An acidic, carboxylate-rich surface beside a cysteine-rich loop poses a mixed problem: a binder must offer partners to charges that prefer water while fitting closely against small, less polar side chains. Here that surface belonged to a 2Fe-2S ferredoxin-type domain-containing protein, and the binder was a nanobody. All structures and binding effects were computed, not measured.

Target sequence: MATIYVTDRDGTEHQIDGTVGQSLMEALRELDYGVEALCGGMCSCATCHVFIESEWYTGLTPPQDDELELLEETESYQVSHSRLSCQVEFAAALAGIRLTIAPEE

Starting nanobody: QVQLVESGGGLVQPGGSLRLSCAASGFLINEYWMYWVRQAPGKGPEWLSHMTRRRGFTKYTDSVKGRFTISRDNAKNTLYLQMNSLKPDDTAVYYCVAIDFRRARDEYWGQGTQVTVSS

A model of the two together, with the target as the first chain:
Amino acid sequence: MATIYVTDRDGTEHQIDGTVGQSLMEALRELDYGVEALCGGMCSCATCHVFIESEWYTGLTPPQDDELELLEETESYQVSHSRLSCQVEFAAALAGIRLTIAPEE
Amino acid sequence: QVQLVESGGGLVQPGGSLRLSCAASGFLINEYWMYWVRQAPGKGPEWLSHMTRRRGFTKYTDSVKGRFTISRDNAKNTLYLQMNSLKPDDTAVYYCVAIDFRRARDEYWGQGTQVTVSS
Repeated sequence: MATIYVTDRDGTEHQIDGTVGQSLMEALRELDYGVEALCGGMCSCATCHVFIESEWYTGLTPPQDDELELLEETESYQVSHSRLSCQVEFAAALAGIRLTIAPEE
Repeated sequence: QVQLVESGGGLVQPGGSLRLSCAASGFLINEYWMYWVRQAPGKGPEWLSHMTRRRGFTKYTDSVKGRFTISRDNAKNTLYLQMNSLKPDDTAVYYCVAIDFRRARDEYWGQGTQVTVSS
């Protein structure tokens, strides 16, 4: 397990533990902001949208075409920061990753 | 009125095939992300596949990848799921779901069609 730093929608930073091999969404379920892990990576969850801080964003595998199409349709989309947390596998290299929960749509 | 109606379910032997249809009315399916979701007895819903609204990109969960194919016919306003190499574990009620992420997250579900895979 390794640390994830999450800024919630109120601006409060939380330190949570992620399990290597699971998605970031699975780790974020520990926080009480309505994340449901029901989509199975199918991009059906509004609470999956996060902003990855730039230091970490450039090291991620780029979003696939379906993820990008959904992100581009959101009002809060931020190029080079926006990801769907269900599409990001938590790996040991991401220990200490920093992200912010995107606004509700 | 908005409506999604699934059809094509039934009883099939293991290794068999079925094609499910989802006819939409009251909206255009190419304005929505379209999904197939199934629910087996005593289990939560499993989101199997989607097709993006604008460019038609597809994705499949691992349990059906290579066996199931999602497609749509915009002229008939109908979504399809071709299911091949069916297994008993595929037994479930199959739902068609439409989601528009651009507006208030409109989400519509069909009533489902039963698929039973048994000898």

Numbering runs sequentially along each chain rather than by an antibody scheme, and every swap was in the nanobody.

## Round 1

F101→I/R105→E was expected to weaken binding relative to the start. In CDR3, F101 had rested against target S44 and L70, and R105 had hydrogen-bonded to the S44 backbone. The variant could not be placed reliably, so neither swap could be singled out.

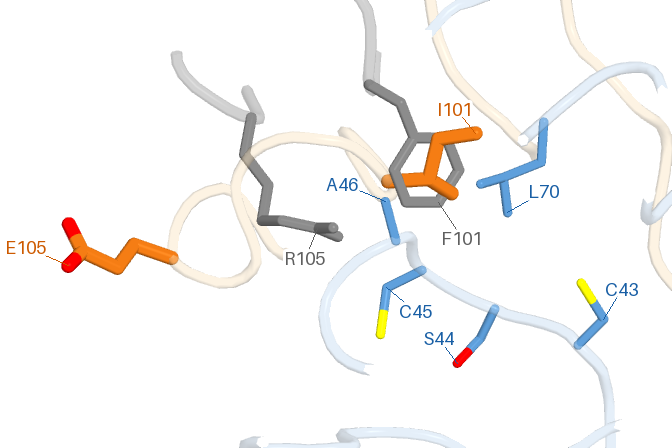
F101→I/R105→E near target S44 and L70, with old side chains gray, new ones orange and target residues blue. Dashes in these pictures mark polar contacts in a single prediction; the text goes by what most predictions agree on, which may be fewer bonds.

## Round 2

T52→V/F101→W was predicted to bind more weakly than the start. Valine lacks the hydroxyl that T52, in CDR2, offered target E69, and tryptophan adds bulk beside target S44 and L70. Either might have hurt, but no dependable pose emerged.

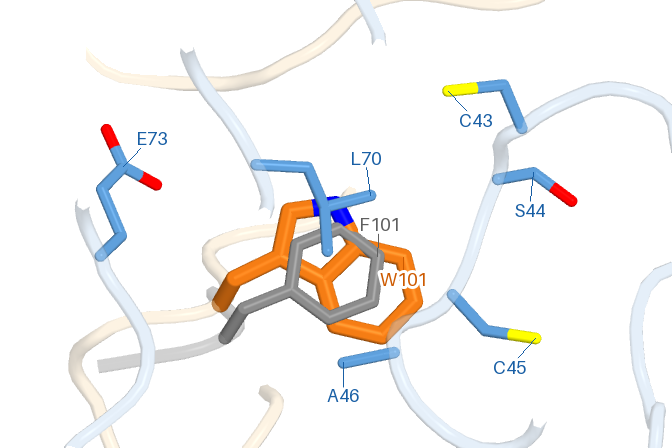
F101→W beside target S44, L70 and E73.

## Round 3

The computed outcome for R55→G/F101→L, against the start, was a large loss. R55 in CDR2 had only grazed target E69 and E72, while F101 had lain against S44 and L70. With the variant's placement uncertain, contacts could not explain the drop.

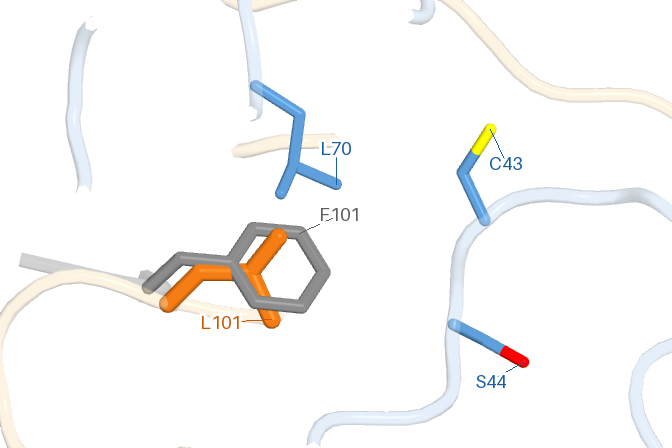
F101→L, overlaid on the earlier pose, near target C43, S44 and L70.

## Round 4

For W33→F/R53→Y, the predicted verdict was strongly unfavorable. W33 in CDR1 had covered target D66, E69 and L70, and R53 in CDR2 had formed a salt bridge with target E73. No reliable pose remained; the smaller ring, the missing charge or both could have been responsible.

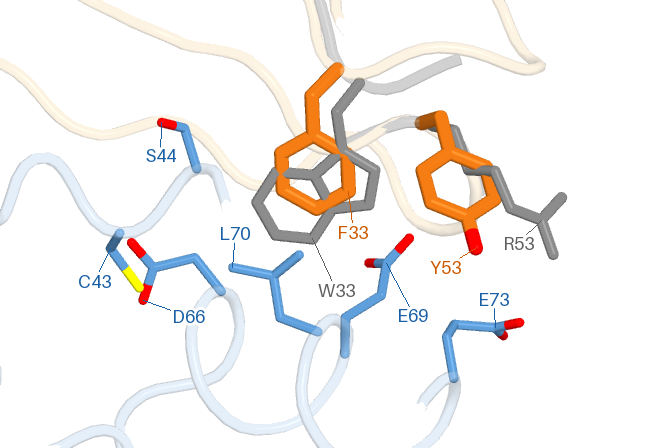
W33→F/R53→Y near target D66, E69, L70 and E73.

## Round 5

F57→Y was expected to leave binding about as it was. Either ring lay against target D65 and D66 from CDR2, so the hydroxyl apparently added little, although framework W47 gained a hydrogen bond to the target's L38 backbone. The starting design was kept.

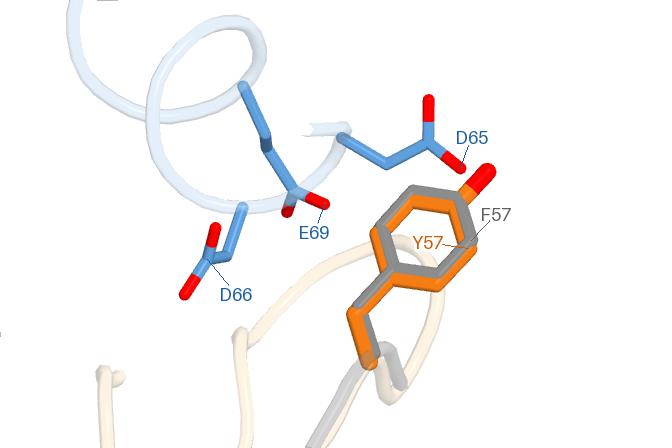
F57→Y beside target D65, D66 and E69.

## Round 6

Y35→Q/K59→R was predicted to bind tighter than the start and became the best design so far. In CDR1, Y35 had touched target S44 and hydrogen-bonded to the C43 backbone; Q35 bonded to S44 instead. In CDR2, R59 kept lysine's salt bridge to target D66 and hydrogen bond to Q87, shifted from M42 to C43, and added a bond to Q64. Arginine's extra donors plausibly suited this polar patch, though neither swap was tested alone.

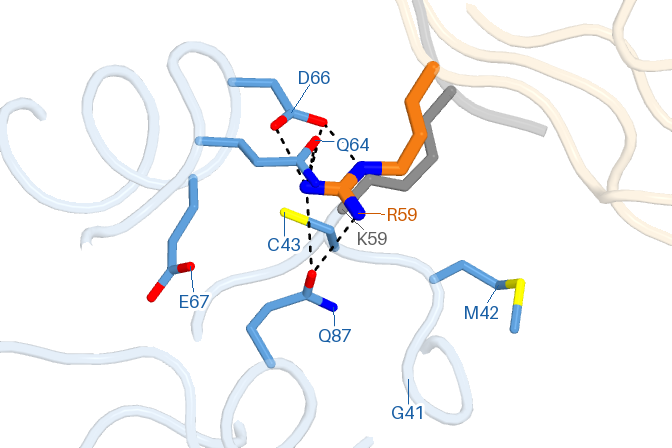
K59→R among target M42, C43, Q64, D66 and Q87.

## Round 7

Against the best design so far, the modelled outcome for R54→N/R59→Y was a large loss. The R54 backbone had bonded to target E69, and R59 had linked target Q64, D66 and Q87. Removing two CDR2 positive charges beside an acidic surface was probably costly, but no trustworthy pose showed how.

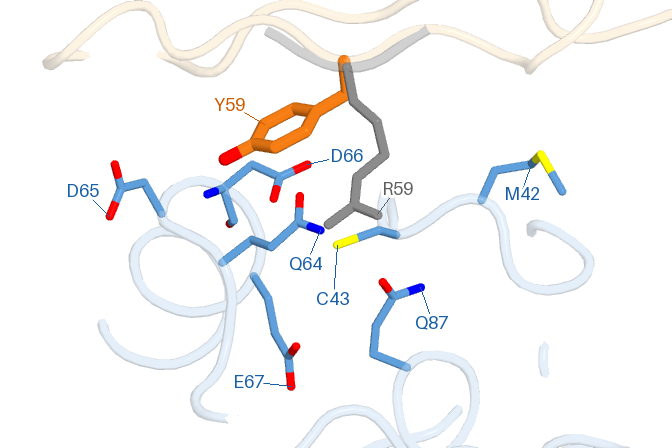
R59→Y, overlaid on the earlier pose, near target Q64, D66 and Q87.

## Round 8

For H50→I/R105→S, the computed verdict was strongly unfavorable. H50 in CDR2 had sat against target C43 and S44 and hydrogen-bonded to D66, while R105 by now leaned on target L38. Isoleucine's side chain cannot make that bond, a possible cause, but the variant's placement was unresolved.

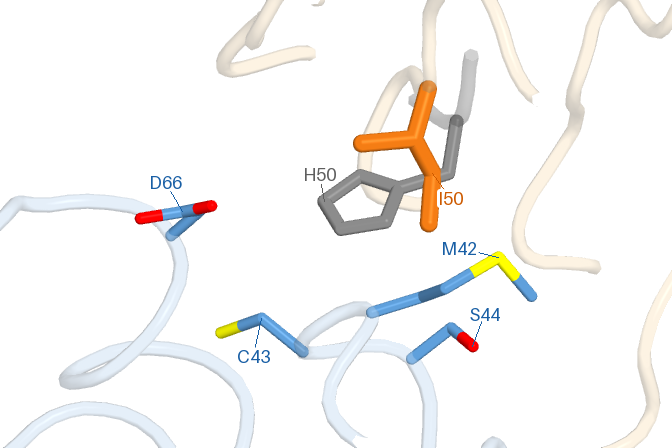
H50→I near target M42, C43, S44 and D66.

## Round 9

F101→V/R105→M was expected to improve binding, and both swaps were carried forward. In the round 6 design, F101 touched target E73; V101 instead nestled against S44 and L70 and made a backbone-to-backbone hydrogen bond with A46. M105 gave up arginine's contact with target L38 and found no steady partner. The smaller valine may have let CDR3 approach the loop, though its share was not isolated.

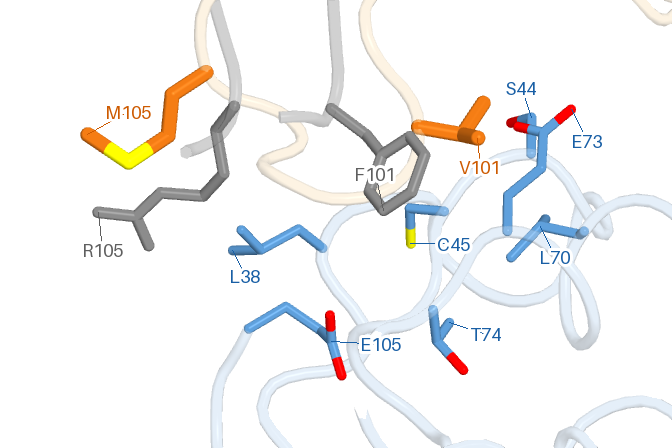
F101→V/R105→M near target L38, S44, L70 and E73.

## Round 10

R59→L was predicted to bind far more weakly than the best design so far. Leucine could supply neither the salt bridge to target D66 nor the hydrogen bonds to Q64 and Q87, and no convincing pose was found. This lone swap suggested that the polar network mattered greatly.

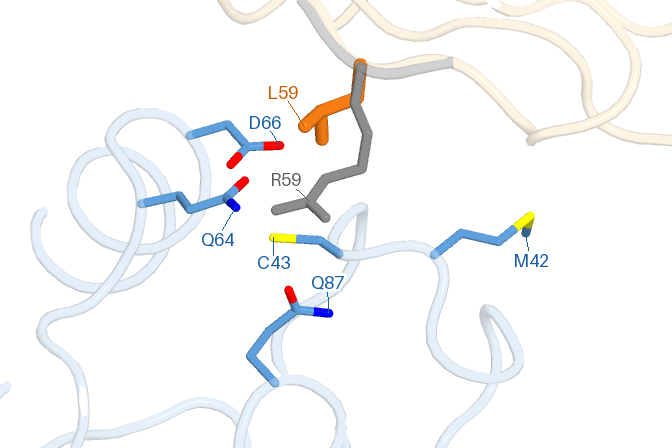
R59→L, overlaid on the earlier pose, near target Q64, D66 and Q87.

## Round 11

The computed outcome for F57→L/I99→L was a wash, and neither swap was kept. L57 still lay against target D65 and D66, and CDR3 position 99 still only brushed target S44. Binder R54 and R55 gained salt bridges to target E72 and E69, perhaps offsetting losses such as the bond from binder Q35 to S44.

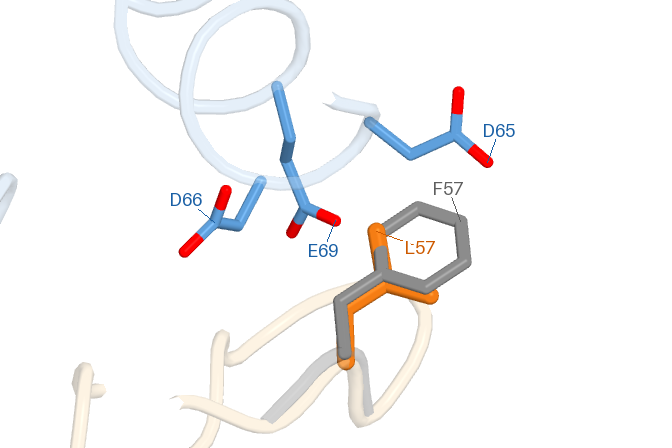
F57→L beside target D65, D66 and E69.

## Round 12

For R55→Y, the predicted verdict was favorable, and it joined the best design so far. Tyrosine kept the packing and backbone hydrogen bond that R55 by then made with target E69, but lost the salt bridge to E72. These contacts did not explain the gain.

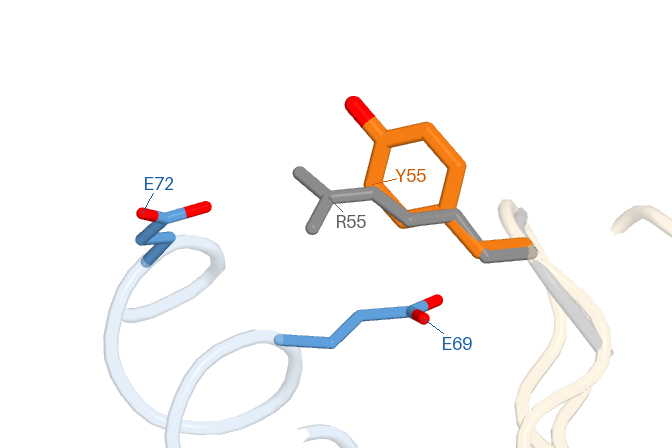
R55→Y beside target E69 and E72.

## Round 13

W33→N/I99→R was expected to weaken binding sharply. W33 had spanned target S44, D66, E69 and L70 and hydrogen-bonded to E73, whereas N33 scarcely reached S44 and L70. R99 touched target S44 as isoleucine had. The lost ring was the likelier cause, though this pair could not establish it.

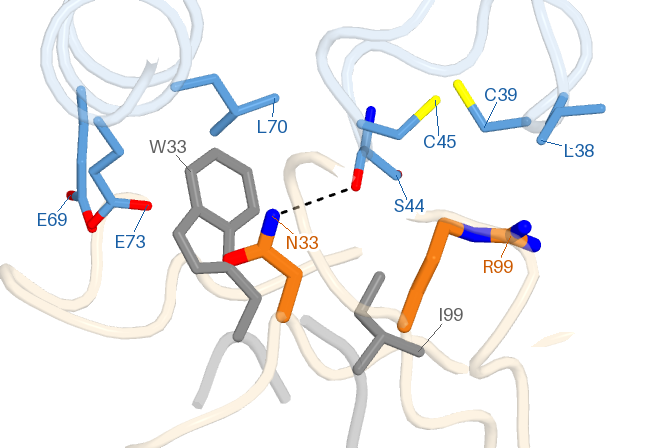
W33→N/I99→R near target S44, E69, L70 and E73.

## Round 14

W33→T/Y55→R was modelled as binding far more weakly than the best design so far. T33 touched target S44 and bonded to its backbone but lost tryptophan's helix contacts. R55 preserved the contacts with target E69, yet reversed an earlier gain, so both swaps may have contributed.

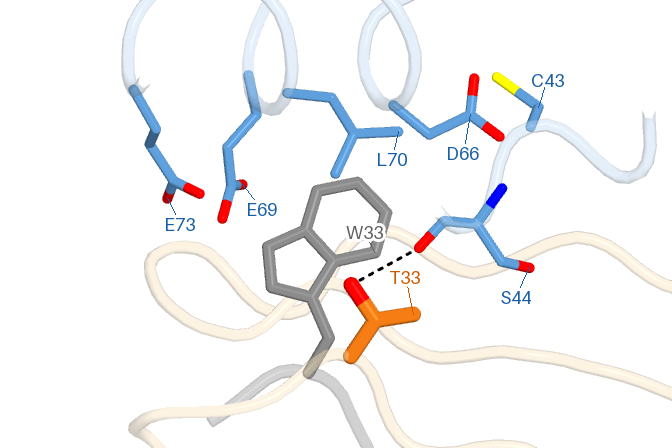
W33→T near target S44, D66, E69, L70 and E73.

## Round 15

Against the best design so far, the predicted outcome for I99→R/A104→P was a wash, and the pair was set aside. I99 had packed against target S44, while R99 only skimmed C39, S44 and C45. Further along CDR3, P104 kept alanine's contact with target L38 and added T47, possibly compensating.

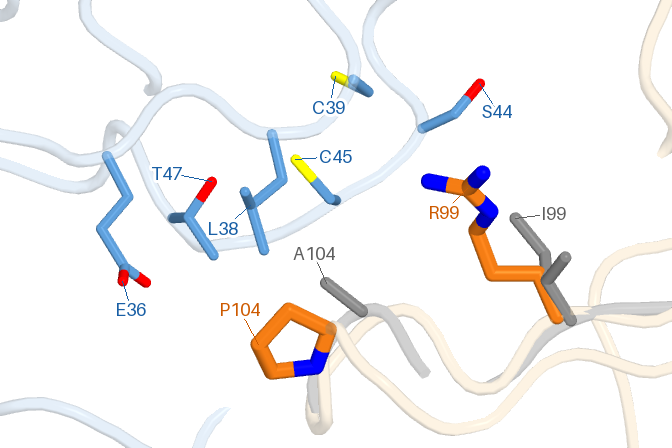
I99→R/A104→P near target L38, C39, S44, C45 and T47.

## Round 16

For W33→N alone, the computed verdict was strongly unfavorable. One hydrogen bond to the target's S44 backbone replaced tryptophan's broad coverage. Binder V101 also lost its hold on target S44 and A46, and binder A104 left L38. This swap sufficed for a large loss, suggesting that the indole both covered the helix and helped seat CDR3.

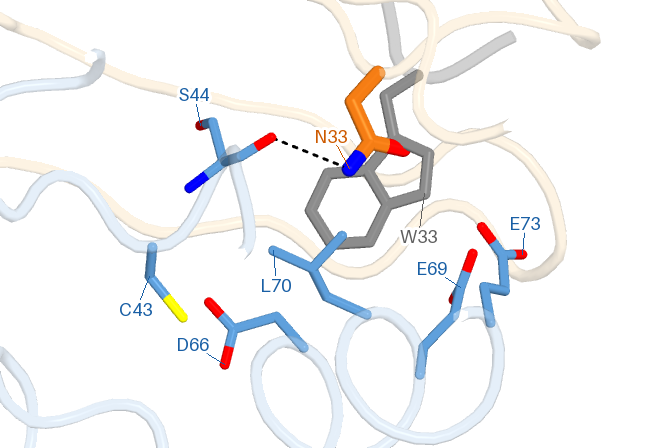
W33→N near target S44, D66, E69, L70 and E73.

## Round 17

R102→K was expected to weaken binding greatly. From CDR3, R102 had formed salt bridges with target E75 and E105; lysine merely grazed E73. Binder V101 and A104 lost loop contacts too. Since the charge was unchanged, arginine's reach and forked guanidinium group probably mattered.

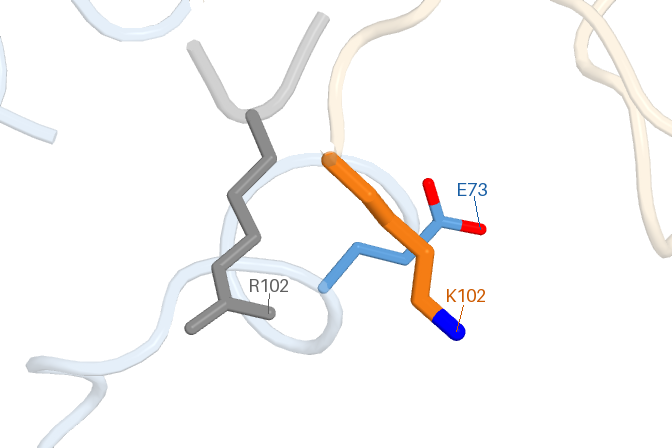
R102→K near target E73, with the old binder overlaid on the new pose.

## Round 18

A104→P/E107→A was predicted to bind tighter than the best design so far and was kept. A104 had touched target L38, and proline extended this to C45 and T47. Binder W33, V101 and M105 gained packing against target E73, C45 and L38, respectively. CDR3 position 107 had no steady contact either way. Proline may have firmed up the loop, and removing glutamate may have eased repulsion from the acidic target, but neither was tested alone.

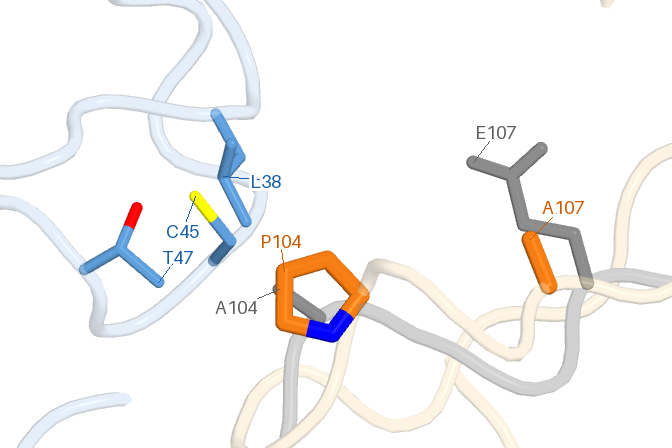
A104→P/E107→A with target L38, C45 and T47.

The round 18 design was the overall best, predicted to bind far better than the start. It carried Y35→Q/R55→Y/K59→R/F101→V/A104→P/R105→M/E107→A.

Final nanobody: QVQLVESGGGLVQPGGSLRLSCAASGFLINEYWMQWVRQAPGKGPEWLSHMTRRYGFTRYTDSVKGRFTISRDNAKNTLYLQMNSLKPDDTAVYYCVAIDVRRPMDAYWGQGTQVTVSS

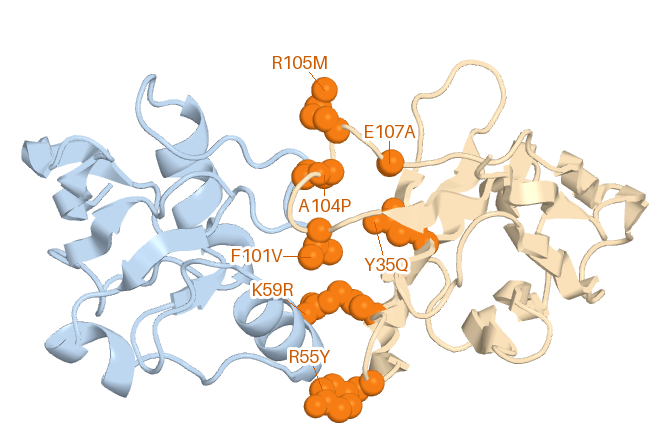
The final complex, with the target pale blue, the binder pale orange and side chains that differ from the start as orange spheres.

Taken together, the predictions favored a binder anchored by W33, spread across the target's acidic helix, and two arginines: R59 for target Q64, D66 and Q87, and R102 for target E75 and E105. Binder H50, T52 and R53 supplied polar partners for target D66, E69 and E73, though they were only changed in paired swaps. Tyrosine was preferred to arginine at 55, while 57 tolerated tyrosine and, within a pair, leucine. Against the cysteine-rich loop, the favored combinations used compact V101 and P104.

The changes to avoid, by these predictions, were shrinking W33, making position 59 hydrophobic, and treating lysine as equivalent to arginine at 102. Even on this acidic target, the shape and placement of a positive side chain appeared to matter more than total charge.